Scientist: A methionine sits amid the helical face where this nanobody meets its target, an ABM domain-containing protein from Rhodobacterales, possibly just one domain of it.

The target is: MPEIRRTIMNTFKDVQECQMFVMILKQKWSEFDIKLKDKLTVEIATDVADPCKHTAYVTAKSVEDFKLVEEWARKEVLPLRNKFAPKNNTFTCELDARFEFGGG

The starting nanobody is: QVQLVESGGGSVQAGGSLRLSCAASGTTLGIDQFGWFRQAPGKEREGVAALDTADGKPYYADSVKGRFTVSLDNAKNTVYLQMNSLKPEDTALYYCAAWGGDPNRRSRRPAKVYWGQGTQVTVSA

Computed backbone of the complex, before any changes:
Amino acid sequence: MPEIRRTIMNTFKDVQECQMFVMILKQKWSEFDIKLKDKLTVEIATDVADPCKHTAYVTAKSVEDFKLVEEWARKEVLPLRNKFAPKNNTFTCELDARFEFGGG
Amino acid sequence: QVQLVESGGGSVQAGGSLRLSCAASGTTLGIDQFGWFRQAPGKEREGVAALDTADGKPYYADSVKGRFTVSLDNAKNTVYLQMNSLKPEDTALYYCAAWGGDPNRRSRRPAKVYWGQGTQVTVSA
């Protein structure tokens, strides 16, 4: 079954707002405690070239788990994002392929 | 309009404690997030701690978790940063910040951010 990936891109008006948002977001995710059916991955990143740009990726193995995480994020993350009101672009995909190279 | 004034900085030996204060004055209606930042010489400014004004929940950078505590005294409109087990690496200029929601923000304006002028913390070995 294809994995579902949500990609979230936020652009903040300055670096300090981005830093504060990411700091709070990391702690909120560390406190995530919803029981899921399968493994789910959340990755949080900052653009290398523009420290005002933050991205997050949620990868779920089922629609059921994705919907549980989506509801949690609506309660915990959306109010936080609205406080800073960054420019947001979000889309949800089915994962078409994954390649891994090198040792490890 | 909100004004933030930090105080409580100073010099202390490693292992010591300091308590920073950030007094907020003016129209604080709509402030929904407080934060502490720091900037060490030659480094970029970094987030240290934050506090949600609705429920008082604190958030911390990994580097200070377990050593620093942020809190809010609503009666005094003052945010505190209790810094324990201080290390030379904590030496920095510490800034208070506040983010306010504009009731019309979603349709017209972004949230406003207010900054204090900073208070120096120096931790000697």

That methionine is the target's M20, with both chains numbered sequentially. How are the mutants judged?

Colleague: Structures and outcomes alike are computed, so every verdict is a prediction rather than a measurement. Each mutation changes the binder, and each mutant is compared with the current lead, initially the starting nanobody.

Scientist: W99 in CDR3 packs against the target's E17, M20 and F84 and hydrogen-bonds to E17. Is W99L predicted to bind more strongly?

Colleague: No, more weakly. Leucine keeps M20 and F84 but loses E17, and the salt bridge from binder D52 to target K83 disappears. It probably lacks the reach of tryptophan's ring, and it has no NH to donate.

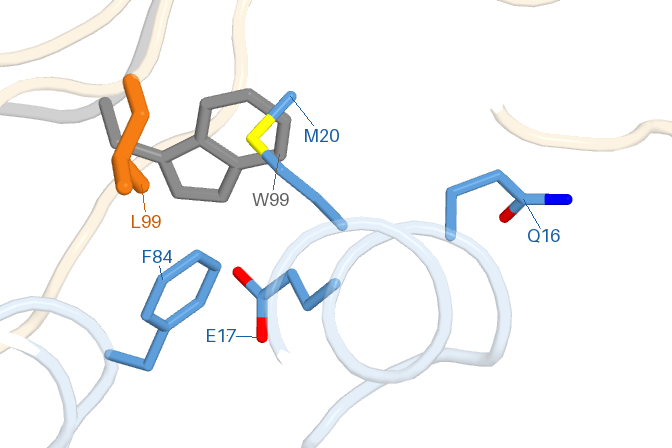
W99L beside target Q16, E17, M20 and F84, with the old side chain gray, the new one orange and target residues blue. Only one of the repeated predictions is pictured each time, with dashes for its possible hydrogen bonds; a bond that most other predictions lack is treated as absent in the text.

Scientist: P58 in CDR2 makes a backbone hydrogen bond to target Q27. Is P58Y expected to bind worse?

Colleague: Yes, worse. That bond survives, and binder D55 even gains a salt bridge with target K28, so the contacts don't explain the drop.

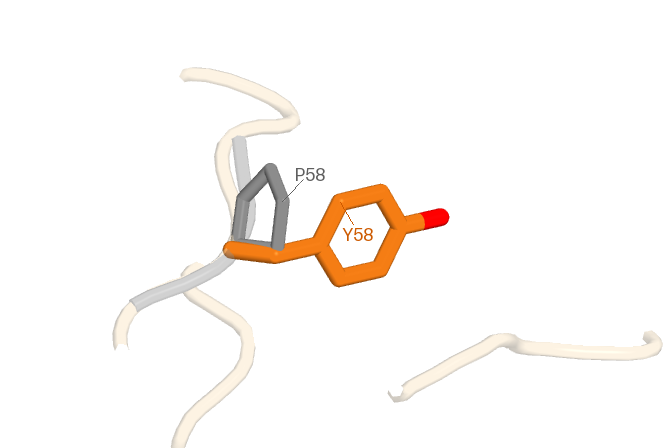
P58Y, with no target residue close enough to be drawn.

Scientist: Next door, K57 forms a salt bridge with target E31. Does predicted binding get worse or better with K57H?

Colleague: Far worse, most likely, and the complex can no longer be placed reliably. Histidine is shorter and mostly neutral, so it may not sustain the pairing with E31, though there is no dependable structure to check.

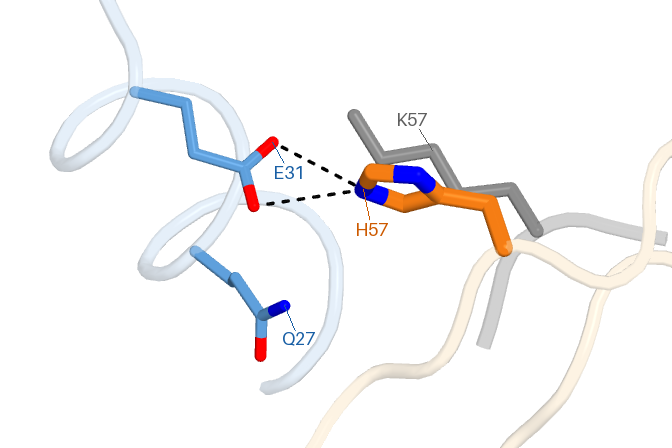
K57H with target Q27 and E31.

Scientist: W99I replaces the tryptophan lying across target E17, M20 and F84. I claim predicted binding stays about equal. True or false?

Colleague: False; it is worse. Like leucine, isoleucine holds M20 and F84 but lets go of E17, which binder V113 now touches instead. Hydrophobicity alone seems insufficient here.

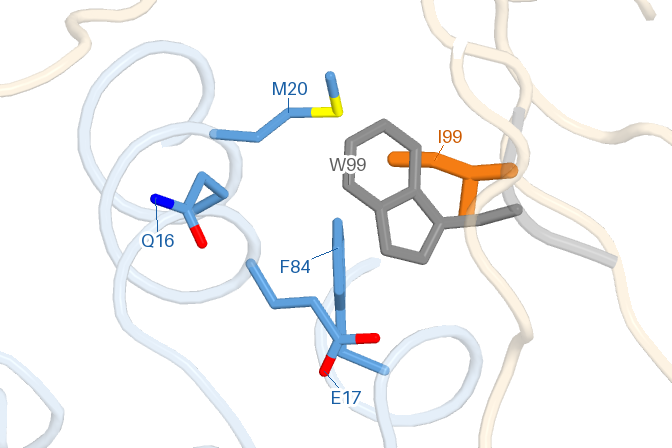
W99I with target Q16, E17, M20 and F84.

Scientist: D32 in CDR1 rests against target K83 and makes a backbone hydrogen bond to it, while V113 in CDR3 only grazes target E17. Is D32K+V113K a stronger binder in the prediction?

Colleague: Yes, stronger, and it becomes the current lead. K113 forms a salt bridge with target D14, and binder G47 gains a backbone hydrogen bond to target Q19. K32 still touches K83, without the hydrogen bond. A positive charge plausibly suits the acidic D14 and E17 patch, but the two mutations can't be credited separately.

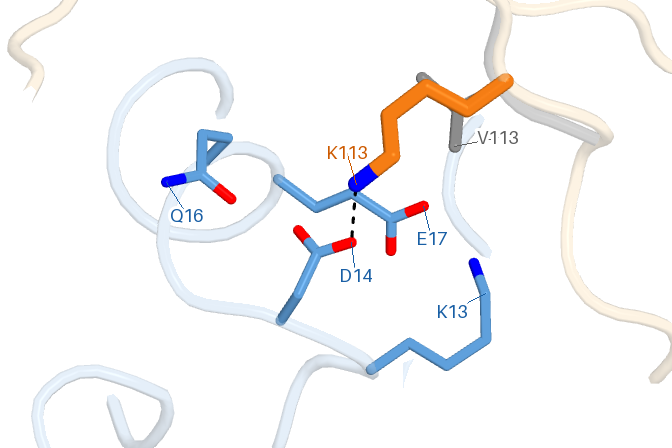
V113K with target K13, D14, Q16 and E17.

Scientist: In this lead, A111 of CDR3 hardly reaches target E17 and K83. Is A111L predicted to be worse?

Colleague: No, it is better, and it is carried forward. Leucine packs against K83. Lysine has a long hydrocarbon stem beneath its charge, and the larger side chain probably covers surface that alanine leaves open.

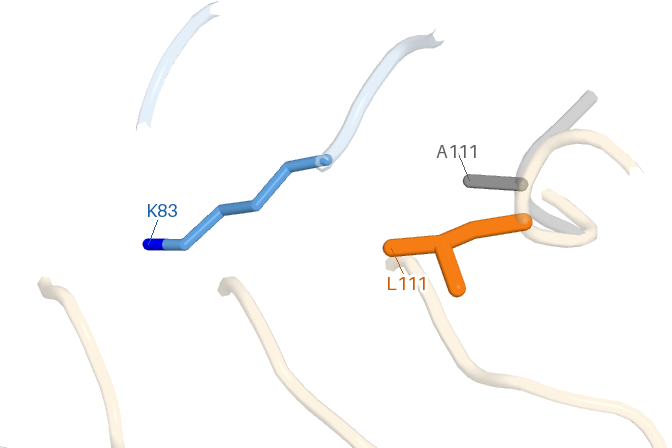
A111L with target K83.

Scientist: K57A+W99M changes the lysine paired with target E31 and the tryptophan on target E17, M20 and F84. Which way does predicted binding go?

Colleague: Most likely down. A57 has no lasting contact, and M99 keeps only M20 and F84. Binder K113 picks up a salt bridge with E17, apparently not enough to compensate. Either mutation could be responsible, since both remove a polar interaction.

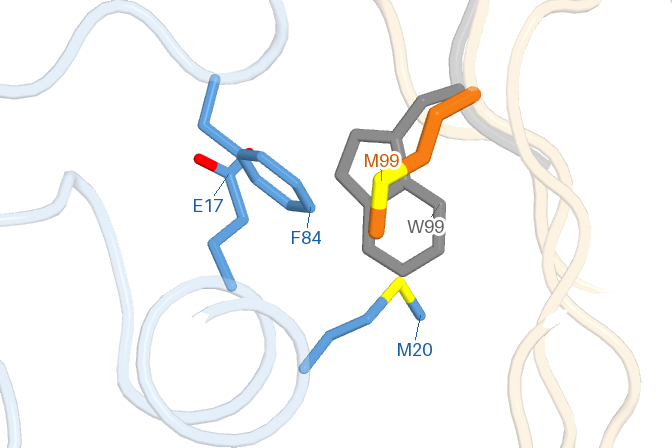
W99M with target E17, M20 and F84.

Scientist: Y59 in CDR2 lies against target I24, Q27 and K28 and hydrogen-bonds to K28, while K113 pairs with target D14. Suppose I say Y59M+K113Y is predicted to match the current lead.

Colleague: That is false; it is far worse. No trustworthy binding arrangement emerges. Removing an aromatic ring and a charge from separate parts of the interface may be too much at once, but their shares are unknown.

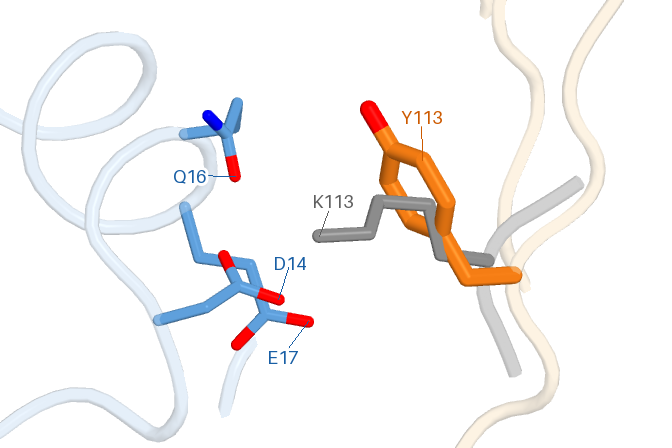
K113Y laid onto the earlier design's pose, with target D14, Q16 and E17.

Scientist: G35 in CDR1 just brushes target M20, and Y59 covers target I24, Q27 and K28. Is G35A+Y59N expected to bind more strongly?

Colleague: No, more weakly. A35 still only brushes M20. N59 touches I24 and hydrogen-bonds to Q27 but loses K28. In the binder's framework, F37 comes off M20 and A61 off target M23. Asparagine may be too short, though the added methyl at 35 could also matter.

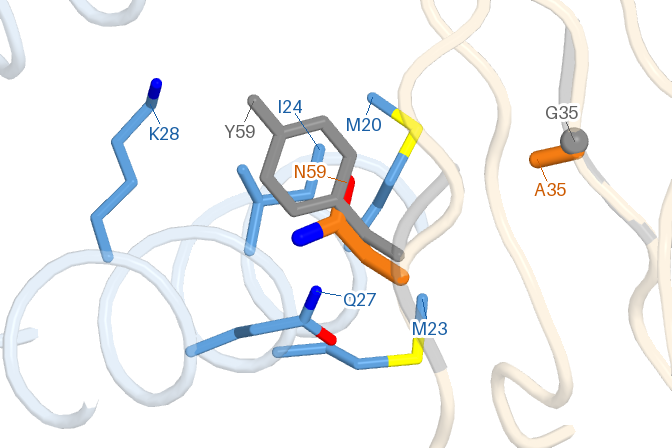
G35A+Y59N with target M20, M23, I24, Q27 and K28.

Scientist: K57Y+L111S alters the partners of target E31 and K83, respectively. Is it modelled as a worse binder?

Colleague: Yes, worse. Y57 packs against E31 and hydrogen-bonds to it, but offers no charge. S111 only skims target K13, K83 and F84. The lost packing fits the earlier advantage of leucine over alanine, although either mutation may contribute.

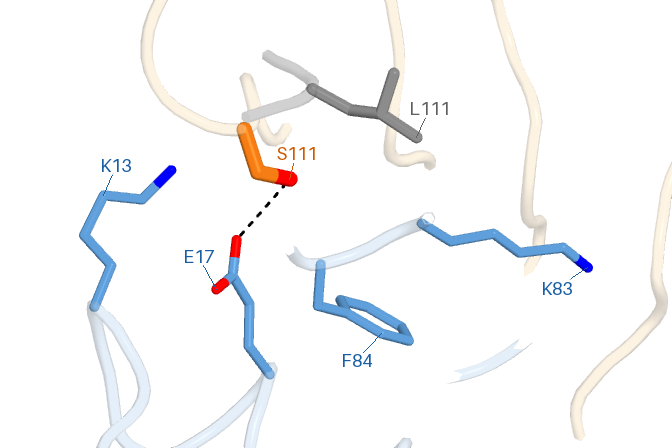
L111S with target K13, E17, K83 and F84.

Scientist: Y59F+W99R changes the tyrosine hydrogen-bonded to target K28 and the tryptophan spanning target E17, M20 and F84. Does the prediction improve or worsen?

Colleague: It worsens greatly. F59 preserves the packing but lacks the hydroxyl that bonds to K28. R99 forms a salt bridge with E17 and touches target K83 and F84, yet leaves M20, and binder Q33 loses its hydrogen bond to K83. A charged group may sit poorly by this hydrophobic patch, but neither mutation is isolated.

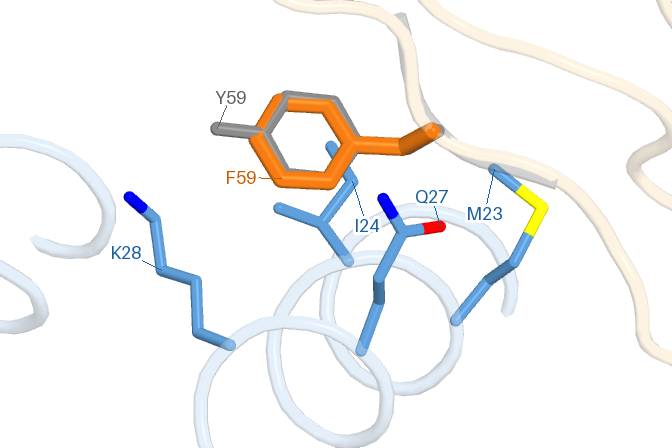
Y59F with target M23, I24, Q27 and K28.

Scientist: K57 pairs with target E31, and Y59 contacts target I24, Q27 and K28. True or false: K57D+Y59Q leaves predicted binding about the same?

Colleague: False; it is far worse. D57 loses the salt bridge and scarcely meets K28, while Q59 retains only I24 and Q27. An acid near E31 may be repelled, and losing the hold on K28 probably adds to the cost.

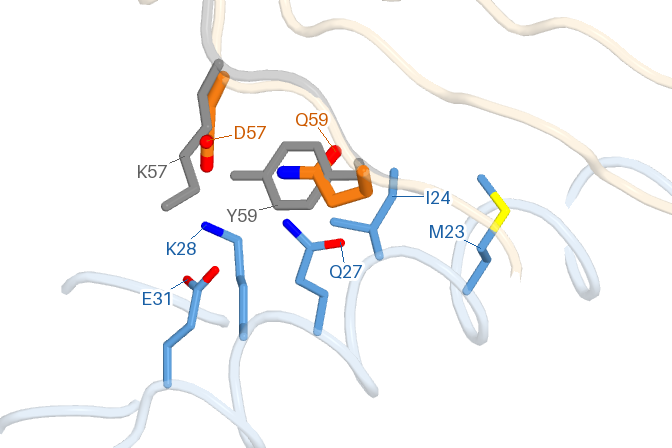
K57D+Y59Q with target M23, I24, Q27, K28 and E31.

Scientist: Q33 in CDR1 hydrogen-bonds to target K83, and the backbone of P58 to target Q27. Is Q33L+P58G predicted to be stronger?

Colleague: Yes, stronger, and it is now the current lead. L33 trades the hydrogen bond for packing against target I24, K83 and F84. G58 keeps the backbone bond, which needs no side chain. Leucine plausibly suits that largely nonpolar surface, though glycine's flexibility might help too.

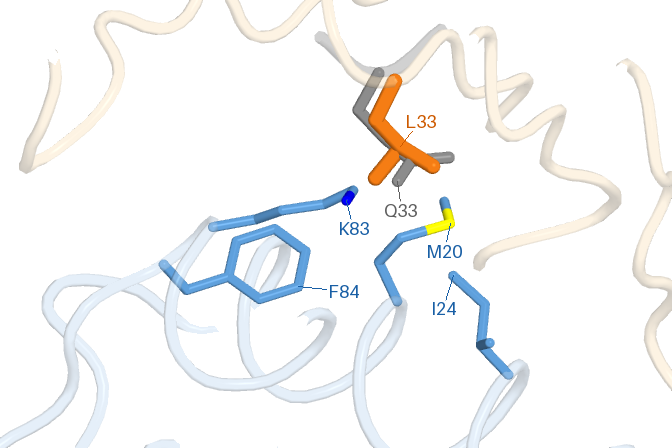
Q33L with target M20, I24, K83 and F84.

Scientist: W99F+K113V changes the tryptophan on target E17, M20 and F84 and the lysine paired with target D14. Is binding expected to suffer?

Colleague: Yes, it is worse. F99 touches E17 and F84 but loses M20 and the hydrogen bond, and V113 gives up D14. Binder L33 and A50 pick up M20, but extra packing apparently cannot replace the lost polar interactions.

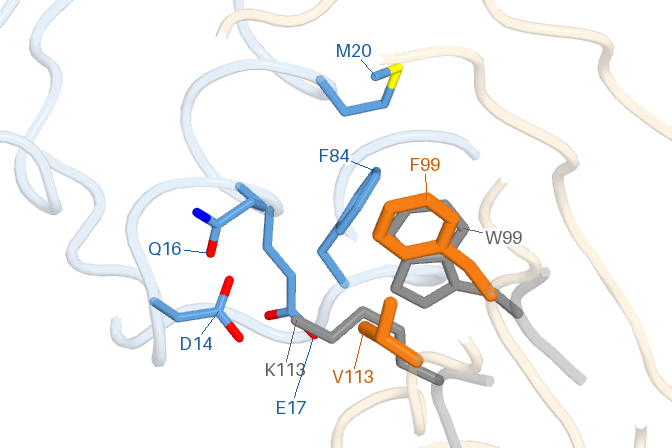
W99F+K113V with target D14, Q16, E17, M20 and F84.

Scientist: D52 in CDR2 forms a salt bridge with target K83, and R109 in CDR3 rests on target N82. Is predicted binding worse or better with D52L+R109Y?

Colleague: Most likely neither, so the current lead stays. L52 packs against K83, and Y109 against both N82 and K83, while binder L33 loses target I24 and K83. Gains and losses may cancel, which suggests this salt bridge is replaceable.

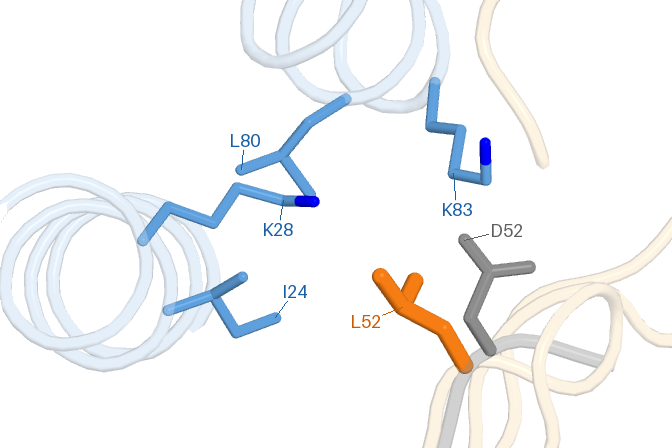
D52L with target I24, K28, L80 and K83.

Scientist: Y59L+K113H replaces the tyrosine on target I24, Q27 and K28 and the lysine bridging to target D14. My claim is that it ties with the current lead in the prediction.

Colleague: False; it is far worse. L59 keeps I24 and Q27 but misses K28. H113 hydrogen-bonds to target E17 instead of pairing with D14, and binder G47 loses its bond to target Q19. Weakening two separate anchors probably explains the fall.

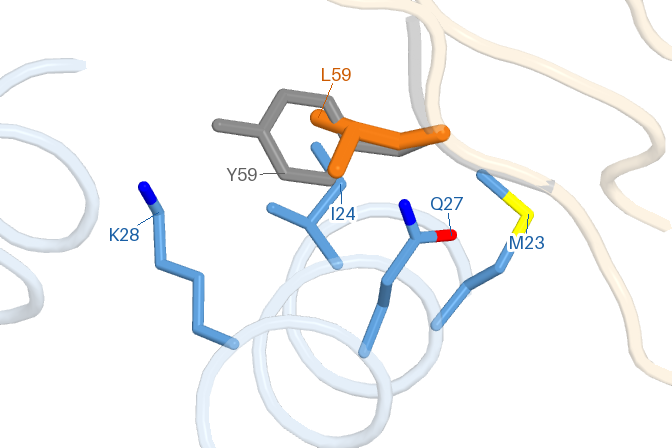
Y59L with target M23, I24, Q27 and K28.

Scientist: Which design is best overall?

Colleague: The one carrying D32K+Q33L+P58G+A111L+V113K. It is predicted to bind far better than the starting nanobody, with a confidently modelled interface.

Its sequence is: QVQLVESGGGSVQAGGSLRLSCAASGTTLGIKLFGWFRQAPGKEREGVAALDTADGKGYYADSVKGRFTVSLDNAKNTVYLQMNSLKPEDTALYYCAAWGGDPNRRSRRPLKKYWGQGTQVTVSA

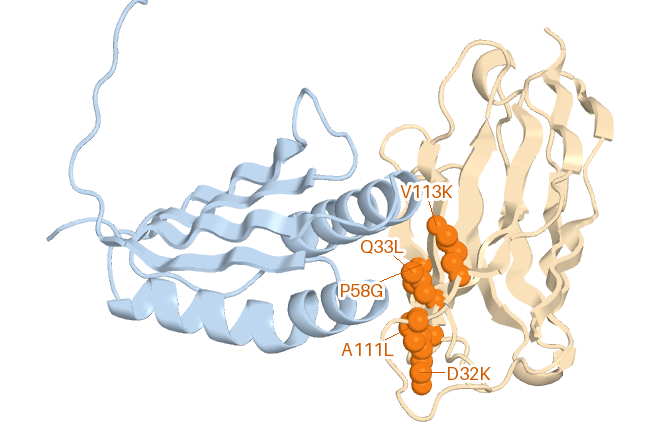
The final complex, with the target pale blue, the binder pale orange and side chains that differ from the start as orange spheres.

Scientist: So what does this target want from a binder?

Colleague: The predictions favor a hydrophobic middle flanked by charge pairs. Tryptophan at binder position 99 covers target M20 and F84 while hydrogen-bonding to E17. Tyrosine at 59 lies along target I24 and Q27 and bonds to K28. Lysines at 57 and 113 meet target E31 and D14. Leucine at 111 covers target K83, and leucine at 33 packs against I24, K83 and F84. The evidence for 33, 59 and 113 comes only from paired mutations.

The framework contributes as well, with F37 and W115 against target Q16, A61 against M23, D62 paired with K26, and backbone bonds to Q19 and Q27.

The predictions argue against aliphatic replacements at 99, giving up the tyrosine at 59, removing the positive charge at 57 or 113, a small side chain at 111 and tyrosine at 58. Around target K83 they accept nonpolar packing in place of polar bonds, whereas near the target's acidic E31 and D14 they favor keeping a lysine.